# Minibinder substitutions against a Clostridium DUF2892 protein

The target is a DUF2892 domain-containing protein from Clostridium, possibly a single domain of it.

Target sequence: MEINSVDIIRELLLKDNKSKSRFIPNSLERVRKNSNYKDNLRIVNDIINNVNYYKDKDEEFINKRIYEISMEWDIERILETHASILILTGLIFGTCINRKWYLLSATAGAFLLQYAIQGWCLPIIPLRKAGVKTPYEICTEIIALKVLTYQKNN

Starting binder sequence: MPDLSDEEKEIAKALLDAFIPAMKPVYKLILKGLPPDNIDIDGLFGYYKMHFAFFFKLLLASGFSKEDAAEIYDKLVDAFEEALEEVYEEKN

Folding the sequences together gives this model.
């Protein structure tokens, strides 16, 4: 069996796509294709380093790490949480303080819509610089760790 | 640009005084989902400062003085910094 966890990570997260990002990109690549390549590469390198650290750990430690990663907040959950709070705040403050606060709700909704369609909106830039992962990247890291467990049992 | 009356500004400050402390638990919930091992805290501050800056602009547009808007901005930064300290230092 010649499956290498690092090769899986590279295949799924670093595969070169020569086409430019589409206005409506595919579901798996929409964030990566519209994000800064250096930030994407740093996140992938962090995933590779994490998986390499666990290569010599026993299955119990690997499974504990998988659980921890599964509880990590992805970029979609963060954006949805903040957009929801801003929309509600804008509605409350627009009704109770000043109509101009409805712009908070409208702006939050517009960014969320742009993200839903294109996989990008302005707030993503600092989140990706911070290292916040997509669901696809989290899933890839989990798969890579599970492959380590499979290799240990063979 | 229409201004709020002094009474309306006092009502708005009361709402914001309730809102800002309510946001600290939200920041803590999010930070607990983002363990510090692979997270650049400067990036997170950048993200939240974008939100706080937009909030500041809306306060000015609503008729708040620069001094009052800056005070509210500083309280939001403080709430986030307190959440960060409580979540990341408590895990040490």
């Amino acid at each position: 069996m010649e499956i290498n966890s690092v090769d899986i990570i590279r295949e799924l997260l670093l595969k070169d796509n020569k086409s430019k990002s589409r206005f409506i990109p595919n579901s798996l690549e929409r964030v990566r294709k519209n994000s800064n390549y250096k930030d994407n590469l740093r996140i992938v390198n962090d995933i590779i380093n994490n998986v390499n650290y666990y290569k010599d750990k026993d299955e119990e430690f690997i499974n504990k790490r998988i659980y921890e990663i599964s509880m990590e907040w992805d970029i979609e959950r963060i954006l949805e949480t903040h957009a929801s709070i801003l929309i509600l705040t804008g509605l409350i403050f627009g009704t109770c303080i000043n109509r101009k606060w409805y712009l908070l709700s409208a702006t939050a909704g517009a960014f969320l819509l742009q993200y839903a369609i294109q996989g990008w909106c302005l707030p993503i830039i600092p989140l990706r610089k911070a290292g916040v992962k997509t669901p696809y990247e989290i899933c890839t890291e989990i798969i890579a760790l599970k492959v380590l467990t499979y290799q240990k049992n063979n | 640009m229409p201004d709020l009356s002094d009474e309306e500004k006092e009502i708005a400050k009361a709402l914001l005084d309730a809102f800002i402390p309510a946001m600290k638990p939200v920041y803590k919930l999010i930070l607990k989902g983002l363990p510090p091992d692979n997270i650049d805290i400067d990036g997170l501050f950048g993200y939240y400062k974008m939100h706080f800056a937009f909030f500041f602009k809306l306060l000015l547009a609503s008729g708040f003085s620069k001094e009052d808007a800056a005070e509210i901005y500083d309280k939001l930064v403080d709430a986030f910094e307190e959440a960060l300290e409580e979540v990341y230092e408590e895990k040490n």

Every structure and every effect on binding described here comes from computation, not experiment.

## 1. G33Y + I39M + Y47V

The mutant G33Y + I39M + Y47V scores far below the template, the best binder so far and here the starting design. No reliable pose emerges. In the template, binder G33 shares a backbone hydrogen bond with target W73, and binder I39 touches target V132. Binder Y47, on helix 2, lies against target I78, P123, P126 and L127 and hydrogen-bonds to H82. Valine lacks that reach and the hydroxyl, but any of the three substitutions could be responsible.

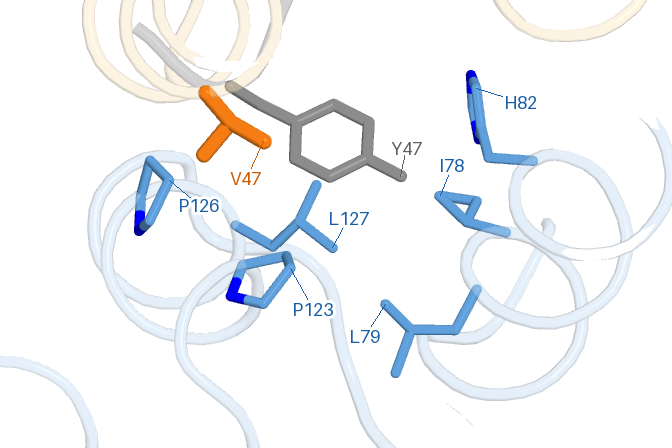
Y47V overlaid on the earlier pose near target I78, H82, P123, P126 and L127, with the old side chain gray, the new one orange and target residues blue. Each close-up shows one of several predicted models, with close polar atoms joined by dashes; the text follows the consensus of the predictions, so the two can differ.

## 2. L16V + L44V + M50E

L16V + L44V + M50E also falls far below the template. The shorter valines only graze their target partners, F93 for position 16 and A130 for position 44. Binder M50 rests on target L122, P123 and P126, whereas glutamate finds no lasting contact. Lost hydrophobic packing is a likely cause, though the three effects cannot be separated.

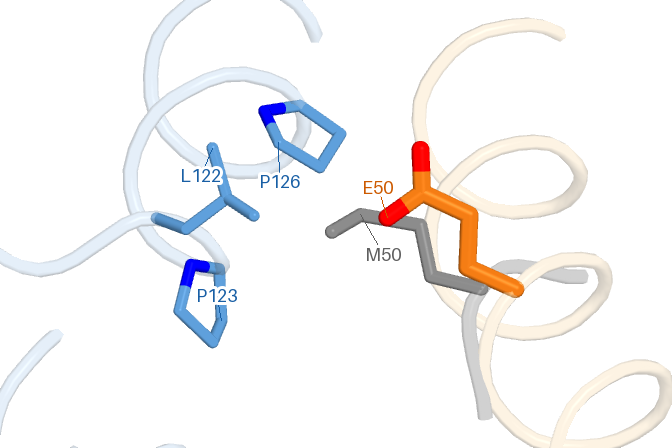
M50E beside target L122, P123 and P126.

## 3. G43I

G43I scores about level with the template, which is kept. Glycine at this helix 2 position hardly reaches target P126 and A130, while isoleucine sits against K129 and A130. However, binder Y47 loses target I78, and binder M50 loses target L122 and P123. The branched side chain may gain its contacts at its neighbors' expense.

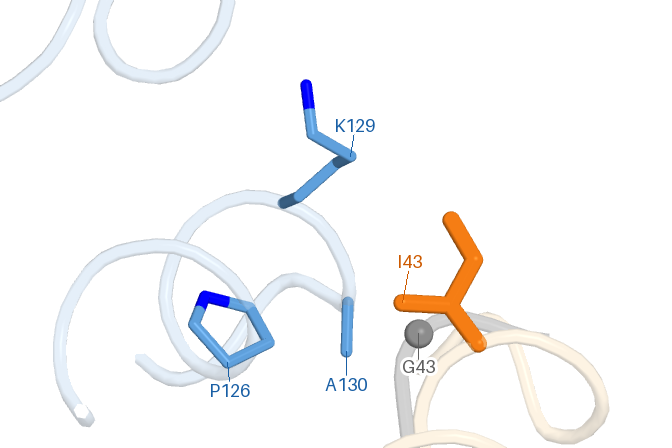
G43I with target P126, K129 and A130.

## 4. Y47E

Y47E alone puts the mutant far below the template. The complex cannot be modeled with confidence, so the new contacts are unknown. Glutamate puts a charge where the ring lay among target I78, P123, P126 and L127. Together with the valine mutant, this suggests that the site needs a large, mostly nonpolar side chain.

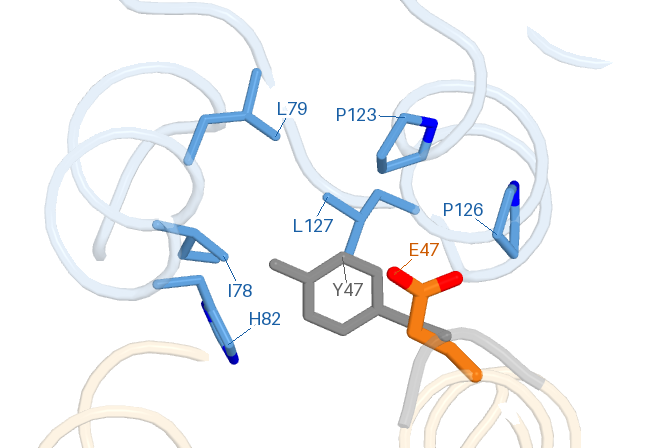
Y47E among target I78, H82, P123, P126 and L127.

## 5. L4F

With L4F, the score is essentially unchanged and the template stays. Leucine and phenylalanine both touch target I97 from the binder's N-terminal loop, so the ring finds no new partner. A contact gained elsewhere, between binder F54 and target L103, brings no evident benefit.

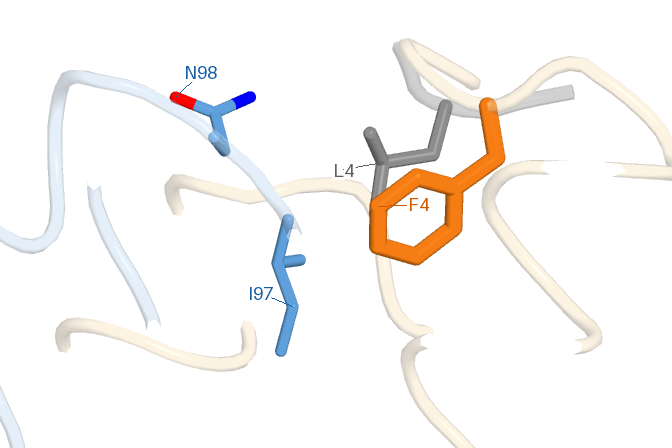
L4F near target I97 and N98.

## 6. L29I + L44T + S62K

L29I + L44T + S62K scores far below the template. Its placement on the target is uncertain. In the template, binder L29 leans on target W73, binder L44 meets target A130, and binder S62 touches target N98 and hydrogen-bonds to W101. The β-branched isoleucine and threonine suit helices less well than leucine, and lysine may be too long to replace serine, but no single cause is established.

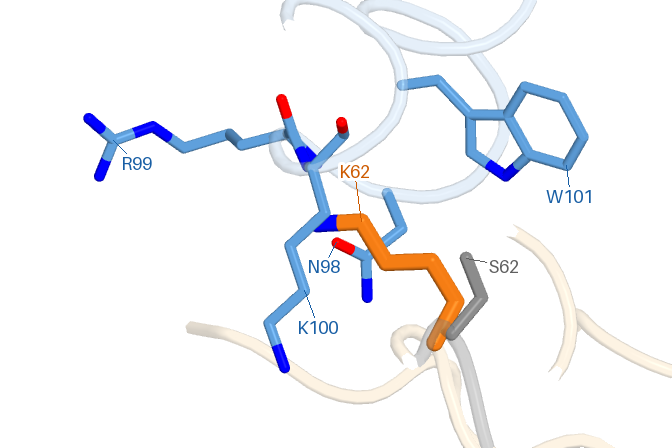
S62K overlaid on the earlier pose beside target N98, K100 and W101.

## 7. L16G + L34E + L59I

Combining L16G + L34E + L59I drops the score far below the template's. Again, no dependable pose is found. The three leucines normally cover target F93, I78 and W101, respectively. Glycine removes a side chain and can loosen helix 1, glutamate brings charge to a nonpolar contact, and isoleucine reshapes another. Each could contribute.

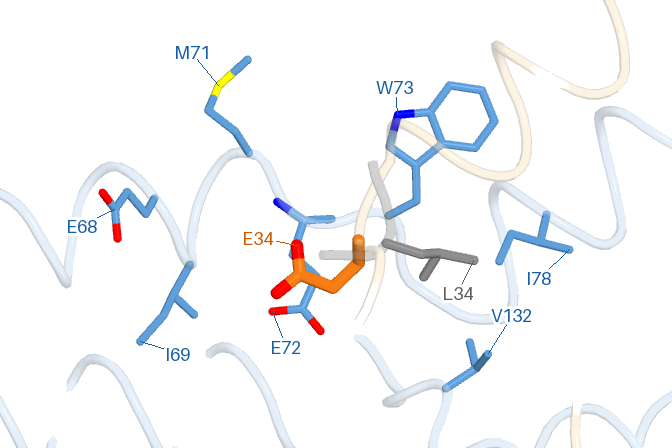
L34E overlaid on the earlier pose near target E72, W73, I78 and V132.

## 8. I30M

I30M scores far below the template. Isoleucine on helix 1 contacts target W73 and H82; methionine keeps W73 but trades H82 for I78. Binder Y47 loses its own contact with I78, and binder F19 comes away from target T89 and F93. The longer side chain may intrude on the tyrosine's space and shift helix 1.

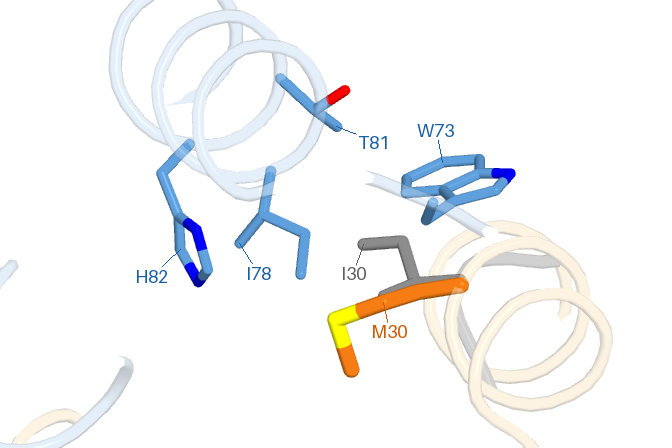
I30M with target W73, I78, T81 and H82.

## 9. G43A

G43A scores above the template and replaces it. Alanine reaches target K129 and A130, as isoleucine did, but binder Y47 and M50 keep their contacts. Binder F54 also picks up target L103. A methyl group seems enough to fill this gap without crowding, and alanine generally stabilizes a helix better than glycine.

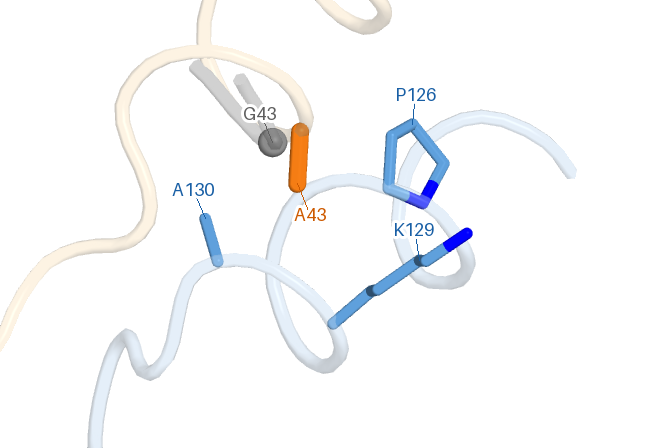
G43A with target P126, K129 and A130.

## 10. F19Y + G46E + F54L

F19Y + G46E + F54L lifts the score above the template's, and all three substitutions carry forward. Binder Y19 keeps the phenylalanine's contacts with target T89 and F93. Binder G46 scarcely meets target P126, whereas glutamate forms a salt bridge with target K129. Binder L54 retains target L104 and T107 but gives up L103. The charge pair is a plausible source of the gain, but it is not tested alone.

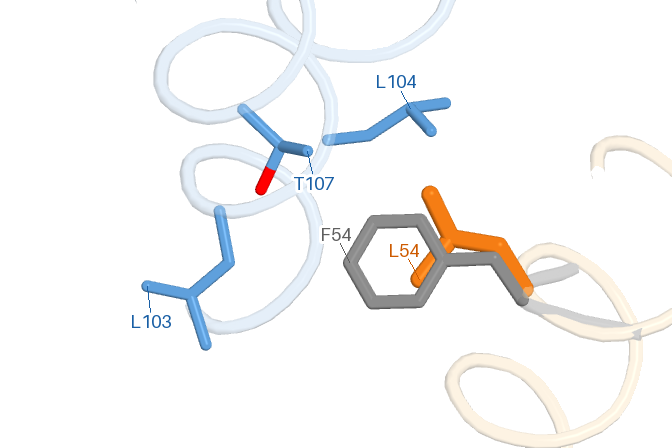
F54L beside target L103, L104 and T107.

## 11. A12L + L34I + N38R

A12L + L34I + N38R scores about the same as the template and is not adopted. Binder L12 extends alanine's contact with target I97 to F93 and W101, while binder Y19 and F55 lose F93. Binder I34 touches target I78 as leucine did. In the binder's loop, R38 adds a salt bridge to asparagine's contact with target D46, but also approaches the positive target R65 and K133. Gains and losses may cancel.

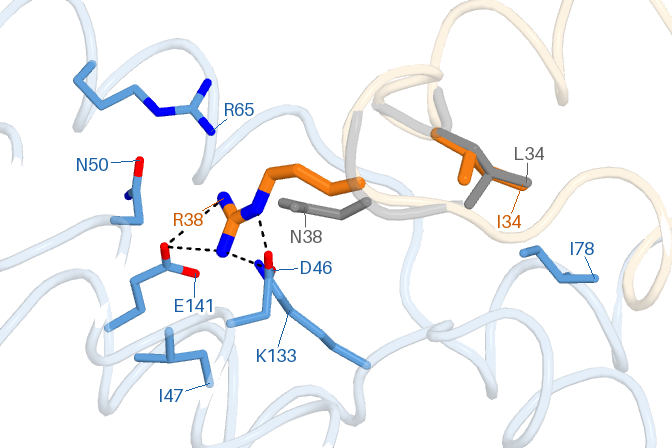
N38R + L34I with target D46, R65, I78 and K133.

## 12. N38Q

N38Q makes no appreciable difference to the score, so the template stands. Glutamine keeps the contact with target D46 and adds a hydrogen bond to target K133 and a backbone-mediated one to R42. Such bonds may gain little over those the same groups make with water.

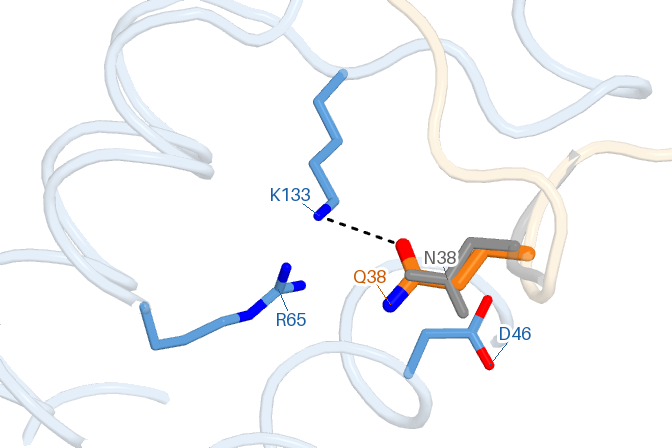
N38Q near target D46, R65 and K133.

## 13. L16Y

The L16Y mutant roughly ties with the template and is set aside. Leucine touches only target F93; tyrosine also reaches I97 and W101 and hydrogen-bonds to the latter. Binder Y19 gains a hydrogen bond to target T89. There is evidently room for a ring, but the contacts do not explain the lack of improvement.

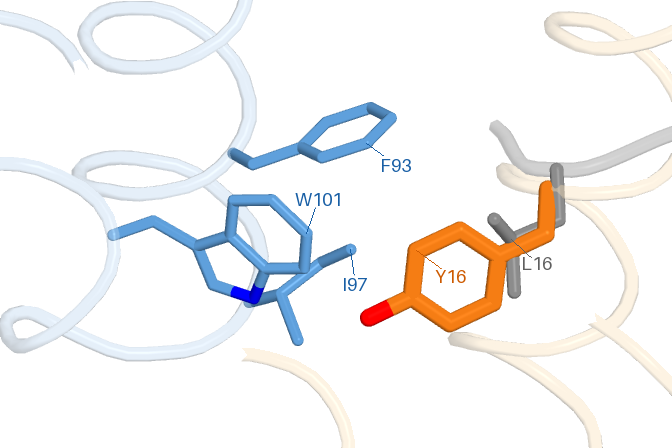
L16Y with target F93, I97 and W101.

## 14. L58M

L58M scores above the template and becomes the new one. Leucine on helix 2 lies against target W101 and L104, and methionine keeps both while adding L103. Nearby, binder S62 gains a backbone hydrogen bond with target N98 and packing against W101. The flexible, unbranched side chain probably follows this hydrophobic surface more closely and helps the helix end settle.

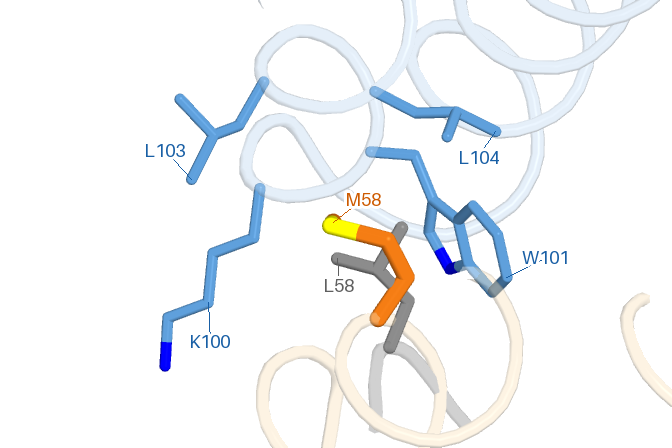
L58M among target K100, W101, L103 and L104.

## 15. I11K

I11K scores on a par with the template, which remains in place. Isoleucine on helix 1 rests on target C96, which lysine only brushes. Elsewhere, binder M58 loses target L103, while binder Y19 hydrogen-bonds to target T89 and binder I30 reaches target T81. The C96 contact appears to contribute little.

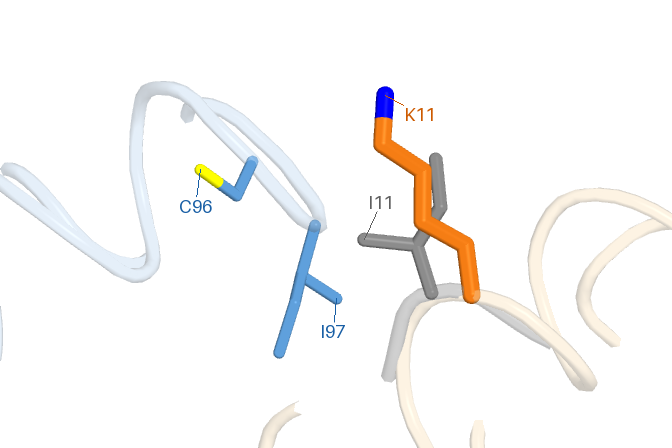
I11K beside target C96 and I97.

## 16. I11R

I11R likewise leaves the score about where it is, and isoleucine stays. Arginine replaces the packing on target C96 with a hydrogen bond to its backbone, and binder L15 gains target I92. Tolerance of both lysine and arginine suggests that position 11 lies at an exposed edge of the interface.

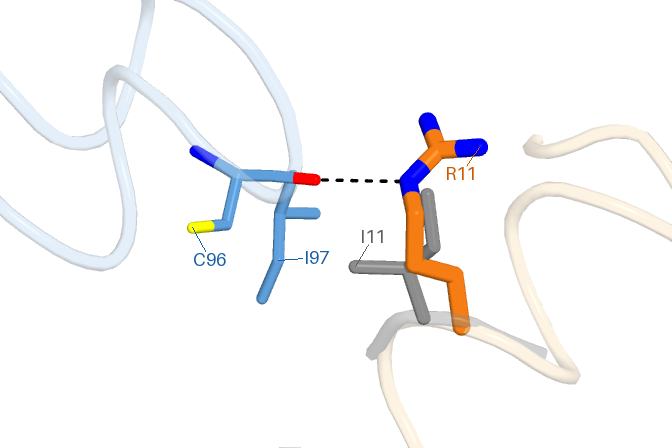
I11R beside target C96 and I97.

## 17. A61L

For A61L, the score is close to the template's, and the substitution is not kept. Both residues make a backbone hydrogen bond with target K100 near the end of helix 2. Leucine adds no packing of its own, which may explain why its extra bulk matters little.

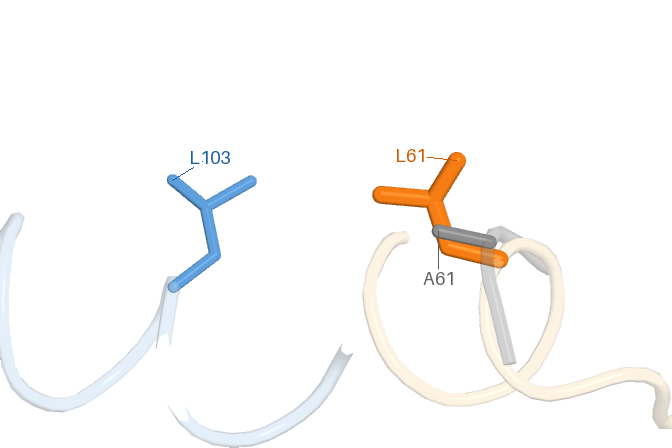
A61L near target L103.

## The final design and what the target favors

The best design carries F19Y + G43A + G46E + F54L + L58M. It scores far above the starting design, with a confidently predicted interface.

Final binder sequence: MPDLSDEEKEIAKALLDAYIPAMKPVYKLILKGLPPDNIDIDALFEYYKMHFALFFKMLLASGFSKEDAAEIYDKLVDAFEEALEEVYEEKN

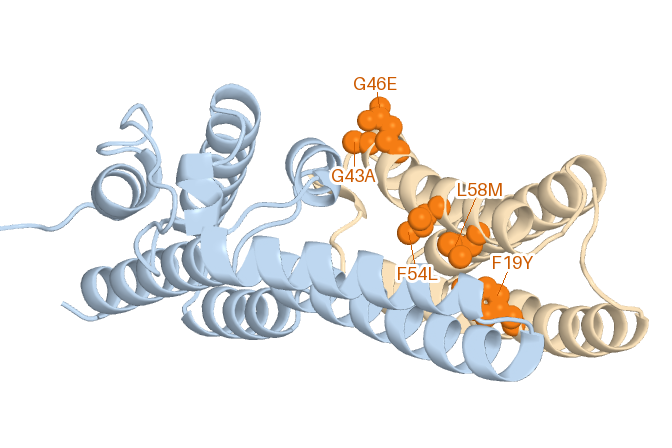
The final complex, with the target pale blue, the binder pale orange and side chains that differ from the start as orange spheres.

The predictions favor a largely hydrophobic interface across two binder helices. At its center, keep binder Y47 against target I78, H82 and the P123–L127 stretch, and binder I30 against target W73 and H82. Y47E and I30M each sharply weaken predicted binding.

Helix 2 is best served by a small alanine at 43, facing target K129 and A130, and a flexible methionine at 58, over target W101, L103 and L104. Binder E46, paired with target K129, is supported only together with Y19 and L54. Nonpolar side chains at binder 16, 29, 34, 44, 50 and 59, and serine at 62, are prudent to keep, although the evidence against shrinking, reshaping or charging them comes from combined substitutions.

Binder positions 4, 11, 38 and 61 tolerate the replacements tried without a predicted gain. Avoid charge in the nonpolar center and bulk that displaces neighbors, and do not assume that extra contacts mean tighter predicted binding.